Biochemist: What surface does this 75-residue minibinder cover on the UPF0102 protein GX060_08900 from a Bacillota bacterium?

Target: MRANQVGRYGEDAALRYLEDQGYRLVERNFHTRYGELDLIMLEGQQLVFVEVKARTSLRYGQAEEAITWRKLQKMRQLVAIYLAQGAPRHRGIRLDAVAVDIEPKTLRTLSIRHYKNIG

Starting binder: QKEDEEIIIDMIKDILSAMKKAAEKGKDKDKETVEMLREELEELFEELGDDSEETKKIKKELRKEIKEQLKKIEQ

A model of the two together, with the target as the first chain:
């Protein structure tokens, strides 16, 4: 239960952060049988696909801080499926990650780090 | 490993099917989207490998269909 709540809180926090930065939401949780794209946003005319990582620990593991080639490959595969179906009008695409650190006892957002153009 | 290959093949087929449906609806794709699709399909084919004659045959058939679809979109 708490892990699902942390993921939901983190995604909501990332969305609000990006909206405050001027991004517009296109779609959340684009689901396929191969996985899910967390947030699909527009920054101006650029279509931005955002992977959200929410943690209740401030510990930085290699998996959480490093963008593995395998994870990036999976993300790009899902983007291809999305684009093949027809996306809203756009000029260019971008893949981003947003890391959200959440205080485990209060569920407060401790920090948000936005990594642009990860692949 | 066989299950992983089947998943990749299904992904390629799903992308191909979506491209065909979008074309039937008259939806044009910009050059950047076409290039992204081409790049990702090639990476999927590379991940698939050539471990069996069955896989080689499937790859050859799918590459032909994808080439035809990309040619239509580029025209």
């Amino acid at each position: 239960m708490r892990a699902n709540q942390v993921g939901r809180y983190g995604e909501d926090a990332a969305l609000r952060y990006l909206e405050d930065q001027g991004y517009r939401l296109v779609e959340r949780n684009f689901h396929t049988r191969y996985g899910e794209l967390d947030l699909i946003m527009l920054e101006g005319q650029q279509l931005v696909f955002v992977e959200v990582k929410a943690r209740t620990s401030l510990r930085y593991g290699q998996a959480e801080e490093a963008i593995t080639w395998r994870k990036l490959q999976k993300m790009r595969q899902l983007v291809a499926i999305y684009l093949a179906q027809g996306a809203p009008r756009h000029r260019g695409i971008r893949l981003d990650a947003v890391a959200v650190d959440i205080e485990p006892k209060t569920l407060r957002t401790l920090s948000i780090r936005h990594y642009k153009n990860i692949g | 490993q066989k299950e992983d290959e089947e998943i990749i093949i299904d992904m390629i087929k799903d992308i191909l099917s979506a491209m065909k449906k979008a074309a039937e609806k008259g939806k044009d794709k910009d050059k950047e989207t076409v290039e992204m699709l081409r790049e990702e399909l090639e990476e999927l084919f590379e991940e698939l490998g050539d471990d069996s004659e069955e896989t080689k045959k499937i790859k050859k058939e799918l590459r032909k269909e994808i080439k035809e679809q990309l040619k239509k979109i580029e025209q």

Structural biologist: Two binder helices cover the target's helix from Gln73 to Gln85, plus loops around its Tyr34 and His90. All structures and binding changes here are computed, and none is confirmed by measurement. Each trial starts from the best design so far.

Biochemist: In the binder's second helix, Glu40 rests against target Arg76 and Ala80, and Glu47 hydrogen-bonds to target Gln73. Does E40R/E47F reduce affinity?

Structural biologist: Yes, predicted affinity falls sharply. No reliable pose emerges, so contacts cannot explain why.

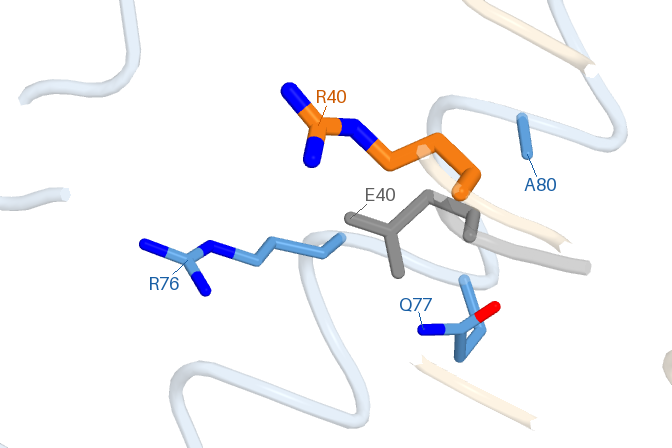
E40R near target Arg76 and Ala80, with the old side chain gray, the new orange and target residues blue. Each close-up shows one of several predicted models, with close polar atoms joined by dashes; the text follows the consensus of the predictions, so the two can differ.

Biochemist: First-helix Met11 touches target Tyr34 and Gln77, while Glu32 hydrogen-bonds to the target's Gly92 backbone. Does M11F/E32D weaken or strengthen the grip?

Structural biologist: It weakens the predicted grip. Asp32 keeps its bond. Phe11 reaches target Ile81, but its backbone bond to target Tyr34 disappears, as does binder Ile7's contact there, possibly explaining the loss.

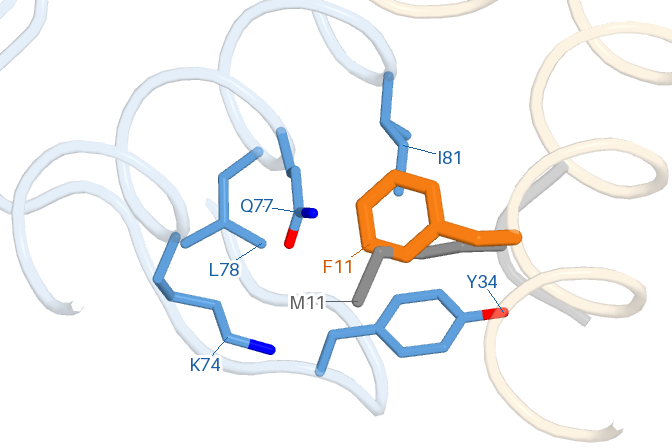
M11F beside target Tyr34, Gln77 and Ile81.

Biochemist: Binder Ala22 grazes target Ala84, loop residue Asp30 grazes target His90, and Met36 lies against target Arg76, Val79, Leu83 and Ile93. With A22R/D30Y/M36F, gain, loss or no real change?

Structural biologist: A predicted gain, carried forward. Arg22 and Tyr30 hydrogen-bond to the target backbone at Leu83 and Arg89 respectively, and Phe36 adds target Ala80. Its ring may fill that largely hydrophobic patch better, though no edit is isolated.

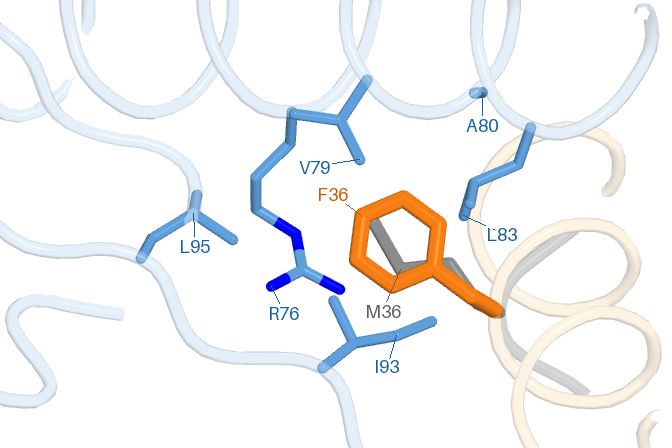
M36F among target Val79, Ala80, Leu83 and Ile93.

Biochemist: Binder Lys2 has no steady contact, and second-helix Leu37 sits on target Ala80 and Ala84. Would K2V/L37W strengthen binding?

Structural biologist: No, modelled binding weakens greatly. Trp37 hydrogen-bonds to the target's Ala80 backbone, but binder Ala18 and Met19 lose target Gln85 and Ala84 respectively. The bulky ring may displace the first helix.

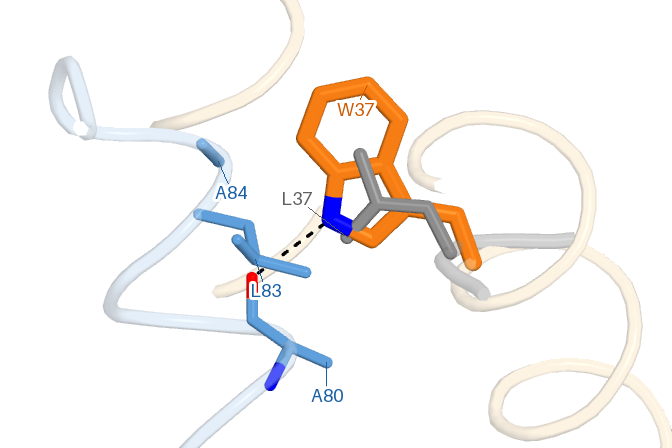
L37W against target Ala80, Leu83 and Ala84.

Biochemist: Binder Leu37 covers those alanines, and Glu40 now forms a salt bridge with target Arg76. Would L37Q/E40Y make binding worse or better?

Structural biologist: Far worse in the prediction, with no dependable pose. Losing both a hydrophobic contact and a charge pair is a plausible cause.

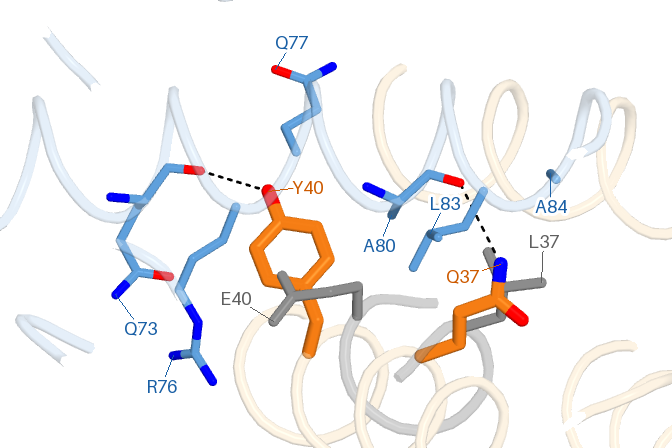
L37Q/E40Y near target Arg76, Ala80 and Ala84.

Biochemist: On the second helix, Glu43 lacks a steady partner and Leu44 touches target Gln77. Would binding suffer with E43R/L44M?

Structural biologist: No, predicted binding improves, and both edits stay. Arg43 hydrogen-bonds to target Gln73 despite the like charge of target Arg76 nearby. Met44 retains target Gln77, and binder Ile15 gains target Ala80, suggesting a closer fit.

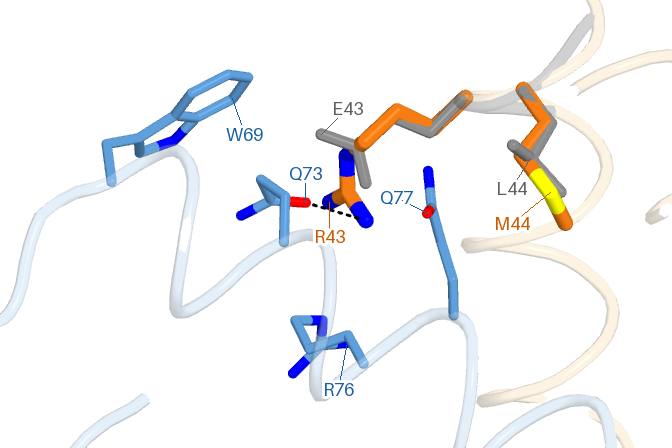
E43R/L44M near target Gln73, Arg76 and Gln77.

Biochemist: Binder Ile7 and Met11 touch target Tyr34, and Phe36 covers the hydrophobic patch. Does I7L/M11T/F36L reduce affinity?

Structural biologist: Yes, computed affinity drops steeply, and the pose is uncertain. Smaller side chains at 11 and 36 may leave both areas underfilled.

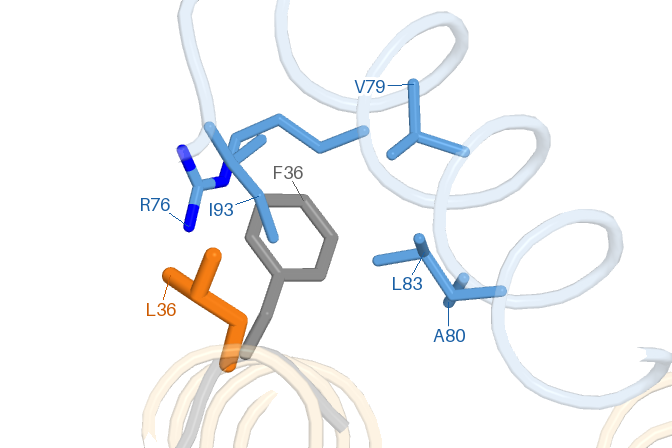
F36L, laid onto the earlier design's pose, near target Val79, Leu83 and Ile93.

Biochemist: Binder Ala18 touches target Ala84 and Gln85, Arg22 bonds to target Leu83, and Glu40 pairs with target Arg76. Does A18G/R22F/E40V loosen or tighten the grip?

Structural biologist: Neither, by prediction. Gly18 and Phe22 only skim the target, and Val40 keeps contact without the charge pair. A new salt bridge from binder Asp28 to target Arg89 may compensate.

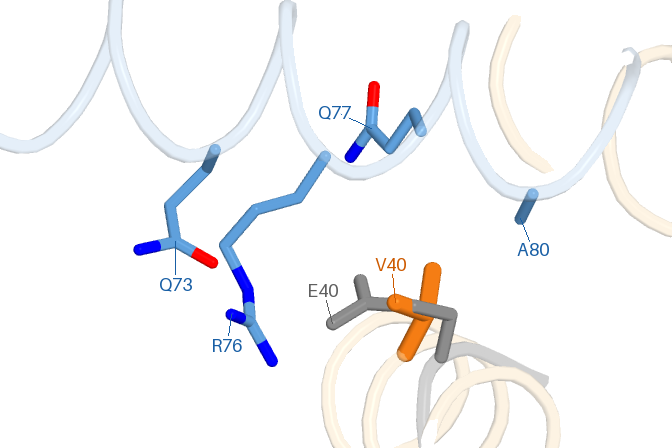
E40V near target Arg76, Gln77 and Ala80.

Biochemist: First-helix Lys21 has no lasting contact, and Tyr30 leans on target Pro88, Arg89 and His90. Is K21R/Y30N a gain, a loss or neither?

Structural biologist: A computed gain, and both edits are kept. Asn30 hydrogen-bonds to the backbone and side chain of target His90. Since Arg21 finds no partner, the small amide's fit to this loop seems the likelier reason.

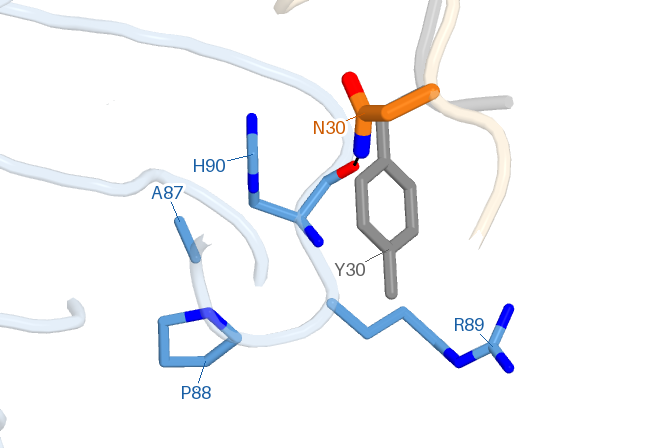
Y30N beside target Pro88, Arg89 and His90.

Biochemist: Binder Asp10 makes a backbone hydrogen bond to target Tyr34, Ala18 meets target Ala84 and Gln85, and Thr33 meets target Leu83. Would D10V/A18T/T33W strengthen binding?

Structural biologist: No, it is predicted to weaken greatly. The new residues keep those partners, but binder Met11 loses its backbone bond, and Ile15 and Met19 lose contacts. Added bulk may unseat the first helix.

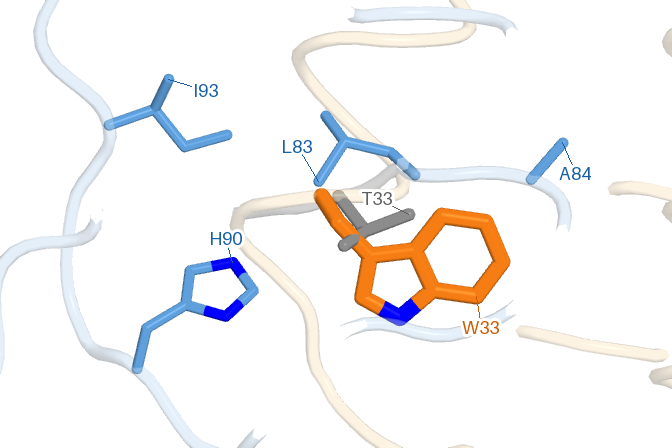
T33W near target Leu83, His90 and Ile93.

Biochemist: Binder Ala18 and Arg22 hold the target helix's end, and Glu39 pairs with target Arg76. Is A18V/R22A/E39D worse or better?

Structural biologist: Worse, as modelled. Val18 keeps its contacts, but Ala22 loses the bond to target Leu83, and Asp39 seems too short for the salt bridge.

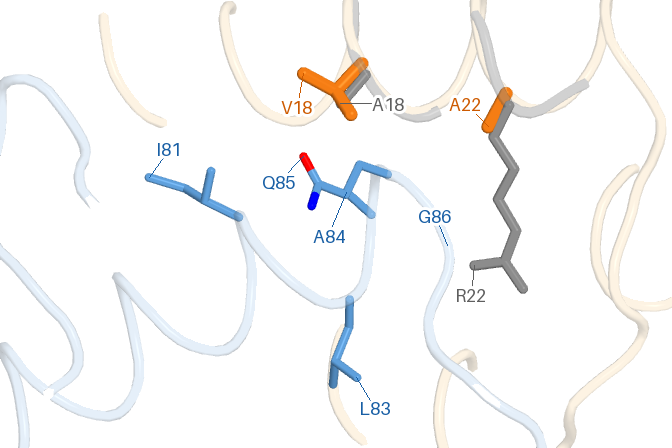
A18V/R22A near target Leu83, Ala84 and Gln85.

Biochemist: Binder Lys2 still lacks a partner, and Leu37 still covers target Ala80 and Ala84. Would the best design so far suffer from K2V/L37W?

Structural biologist: Yes, predicted binding suffers badly. Trp37 reaches target Leu83, but binder Ala18, Met19 and Arg22 all lose contacts, again suggesting crowding.

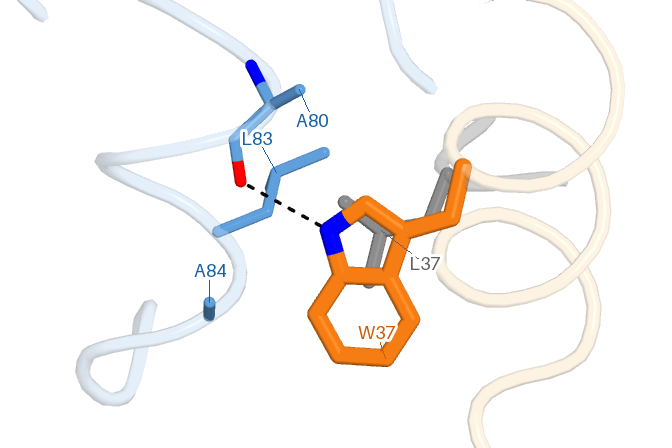
L37W beside target Ala80, Leu83 and Ala84.

Biochemist: Binder Asn30 bonds to target His90, and Glu40 pairs with target Arg76. Does N30Y/E40V reduce affinity?

Structural biologist: Yes, expected affinity falls. Both new residues touch the target, but that probably cannot replace the loop's hydrogen bonds and the salt bridge.

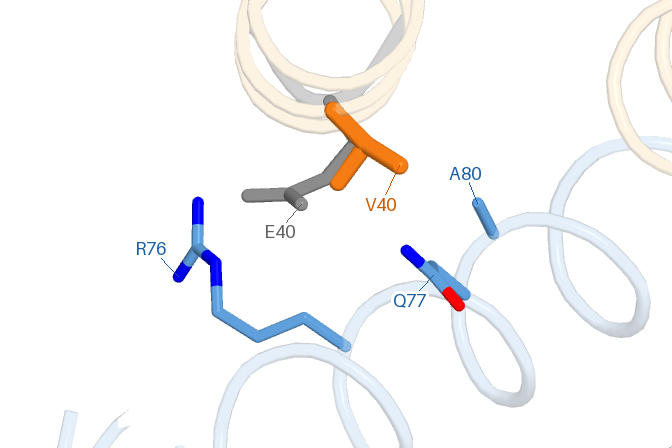
E40V beside target Arg76, Gln77 and Ala80.

Biochemist: First-helix Ile15 touches target Ala80 and Ile81, and Glu47 bonds to target Gln73. Does I15L/E47K weaken or strengthen the grip?

Structural biologist: The modelled grip is essentially unchanged. Both replacements keep those contacts, plausibly because leucine is similarly hydrophobic and glutamine can hydrogen-bond with either charge.

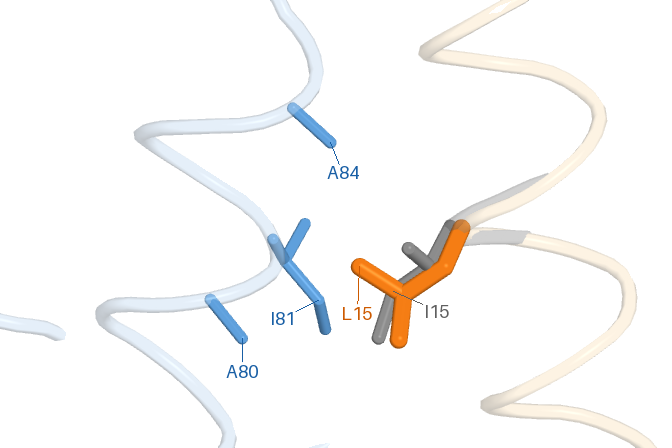
I15L near target Ala80 and Ile81.

Biochemist: The binder's terminal Gln1 has no steady contact, and Ala18 rests on target Ala84 and Gln85. Gain, loss or neither for Q1P/A18G?

Structural biologist: No real change is predicted. Pro1 finds no partner and Gly18 only brushes the target, so the alanine's methyl seems dispensable.

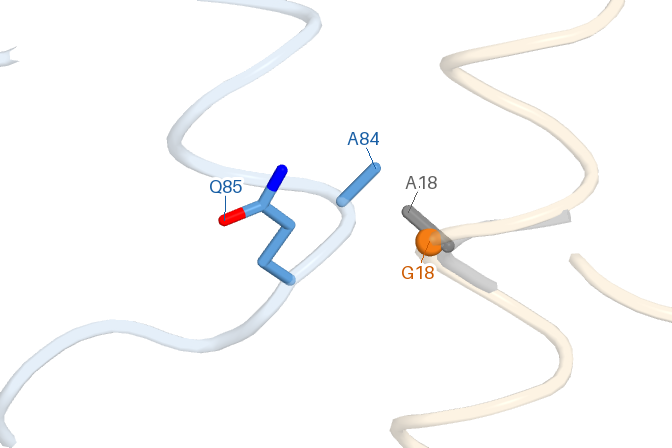
A18G beside target Ala84 and Gln85.

Biochemist: With binder Asn30 on target His90 and Leu37 on target Ala80 and Ala84, would N30Y/L37W strengthen binding?

Structural biologist: No, computed binding is far weaker. Tyr30 gives up the loop's hydrogen bonds, and while Trp37 bonds to target Ala80, binder Met19 again loses target Ala84, probably through crowding.

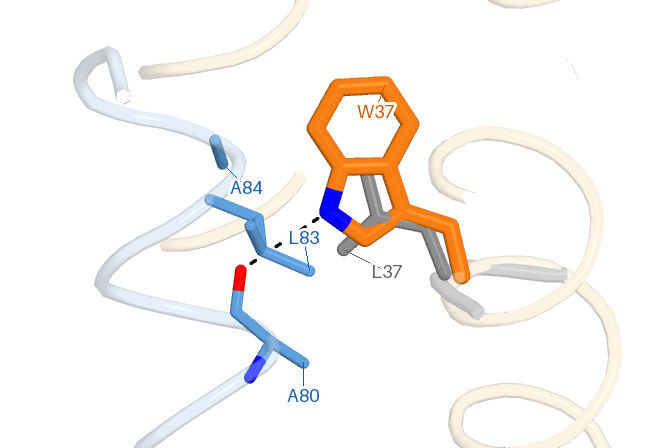
L37W near target Ala80, Leu83 and Ala84.

Biochemist: Binder Lys2 is unpartnered, and Asp10 bonds to target Tyr34. Is K2V/D10G worse or better?

Structural biologist: Neither, in the prediction. Gly10 keeps the backbone bond, which needs no side chain. Val2, still unpartnered, appears tolerated, pointing to tryptophan as the problem in K2V/L37W.

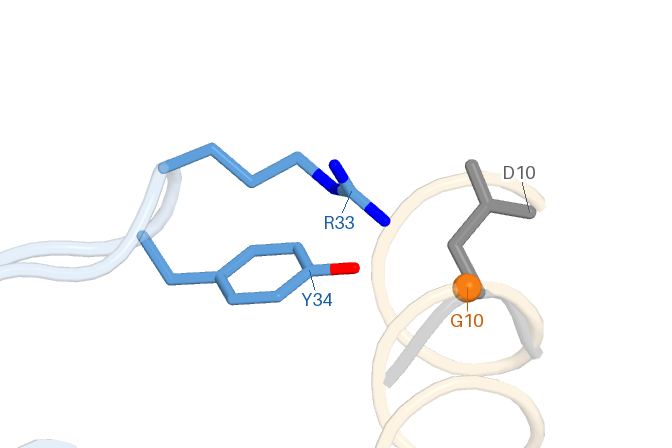
D10G beside target Arg33 and Tyr34.

Biochemist: Binder Ile7 touches target Tyr34, Asp14 bonds to target Arg33 and Tyr34, and Ala18 meets target Ala84 and Gln85. Would binding suffer with I7F/D14E/A18W?

Structural biologist: No, it is expected to hold steady. All three keep their partners. Binder Ile15 and Leu37 lose some contact, which the larger rings may offset.

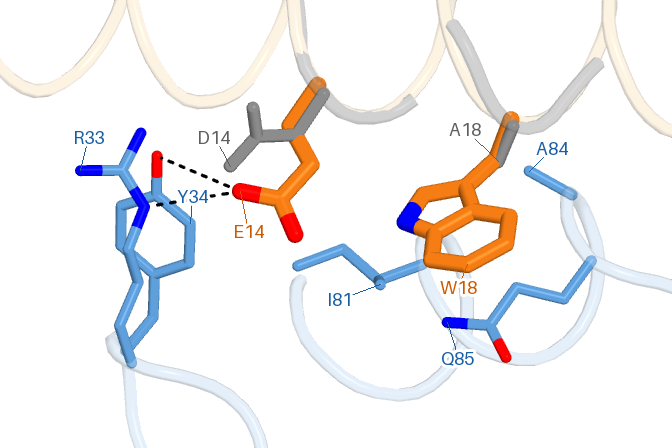
D14E/A18W near target Arg33, Tyr34, Ala84 and Gln85.

Biochemist: Which design is best overall?

Structural biologist: The one carrying K21R/A22R/D30N/M36F/E43R/L44M. It is predicted to bind far better than the start, with a confidently modelled interface.

Final binder: QKEDEEIIIDMIKDILSAMKRRAEKGKDKNKETVEFLREELERMFEELGDDSEETKKIKKELRKEIKEQLKKIEQ

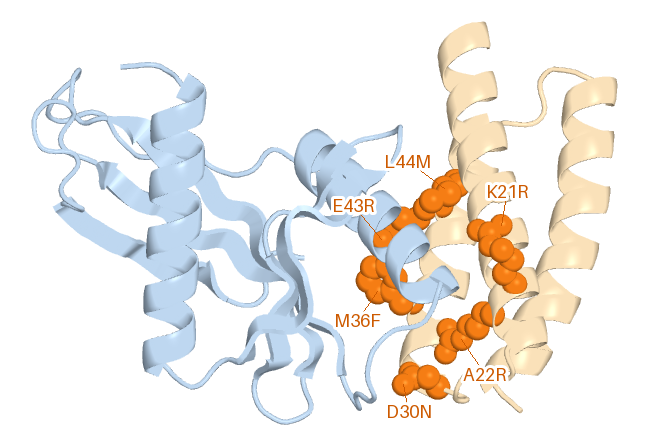
The final complex, with the target pale blue, the binder pale orange and side chains differing from the start as orange spheres.

Biochemist: What does this target want from a binder?

Structural biologist: The predictions favor hydrophobic cover for the target helix, from binder Ile15, Met19, Phe36, Leu37 and Met44, with Met11 against target Tyr34. Around that, they favor polar partners: an acid at binder position 14 for target Arg33, Arg22 for the target's Leu83 backbone, Asn30 for target His90, and glutamates at 39 and 40 for target Arg76.

Since edits come in groups, individual preferences are inferences. Binder positions 18 and 47 look tolerant. The predictions argue against tryptophan at 37, and suggest caution over bulk at 33, shrinking 11 and 36 together, or making 37 polar. A new contact appears to help little when it costs the neighboring helix its own.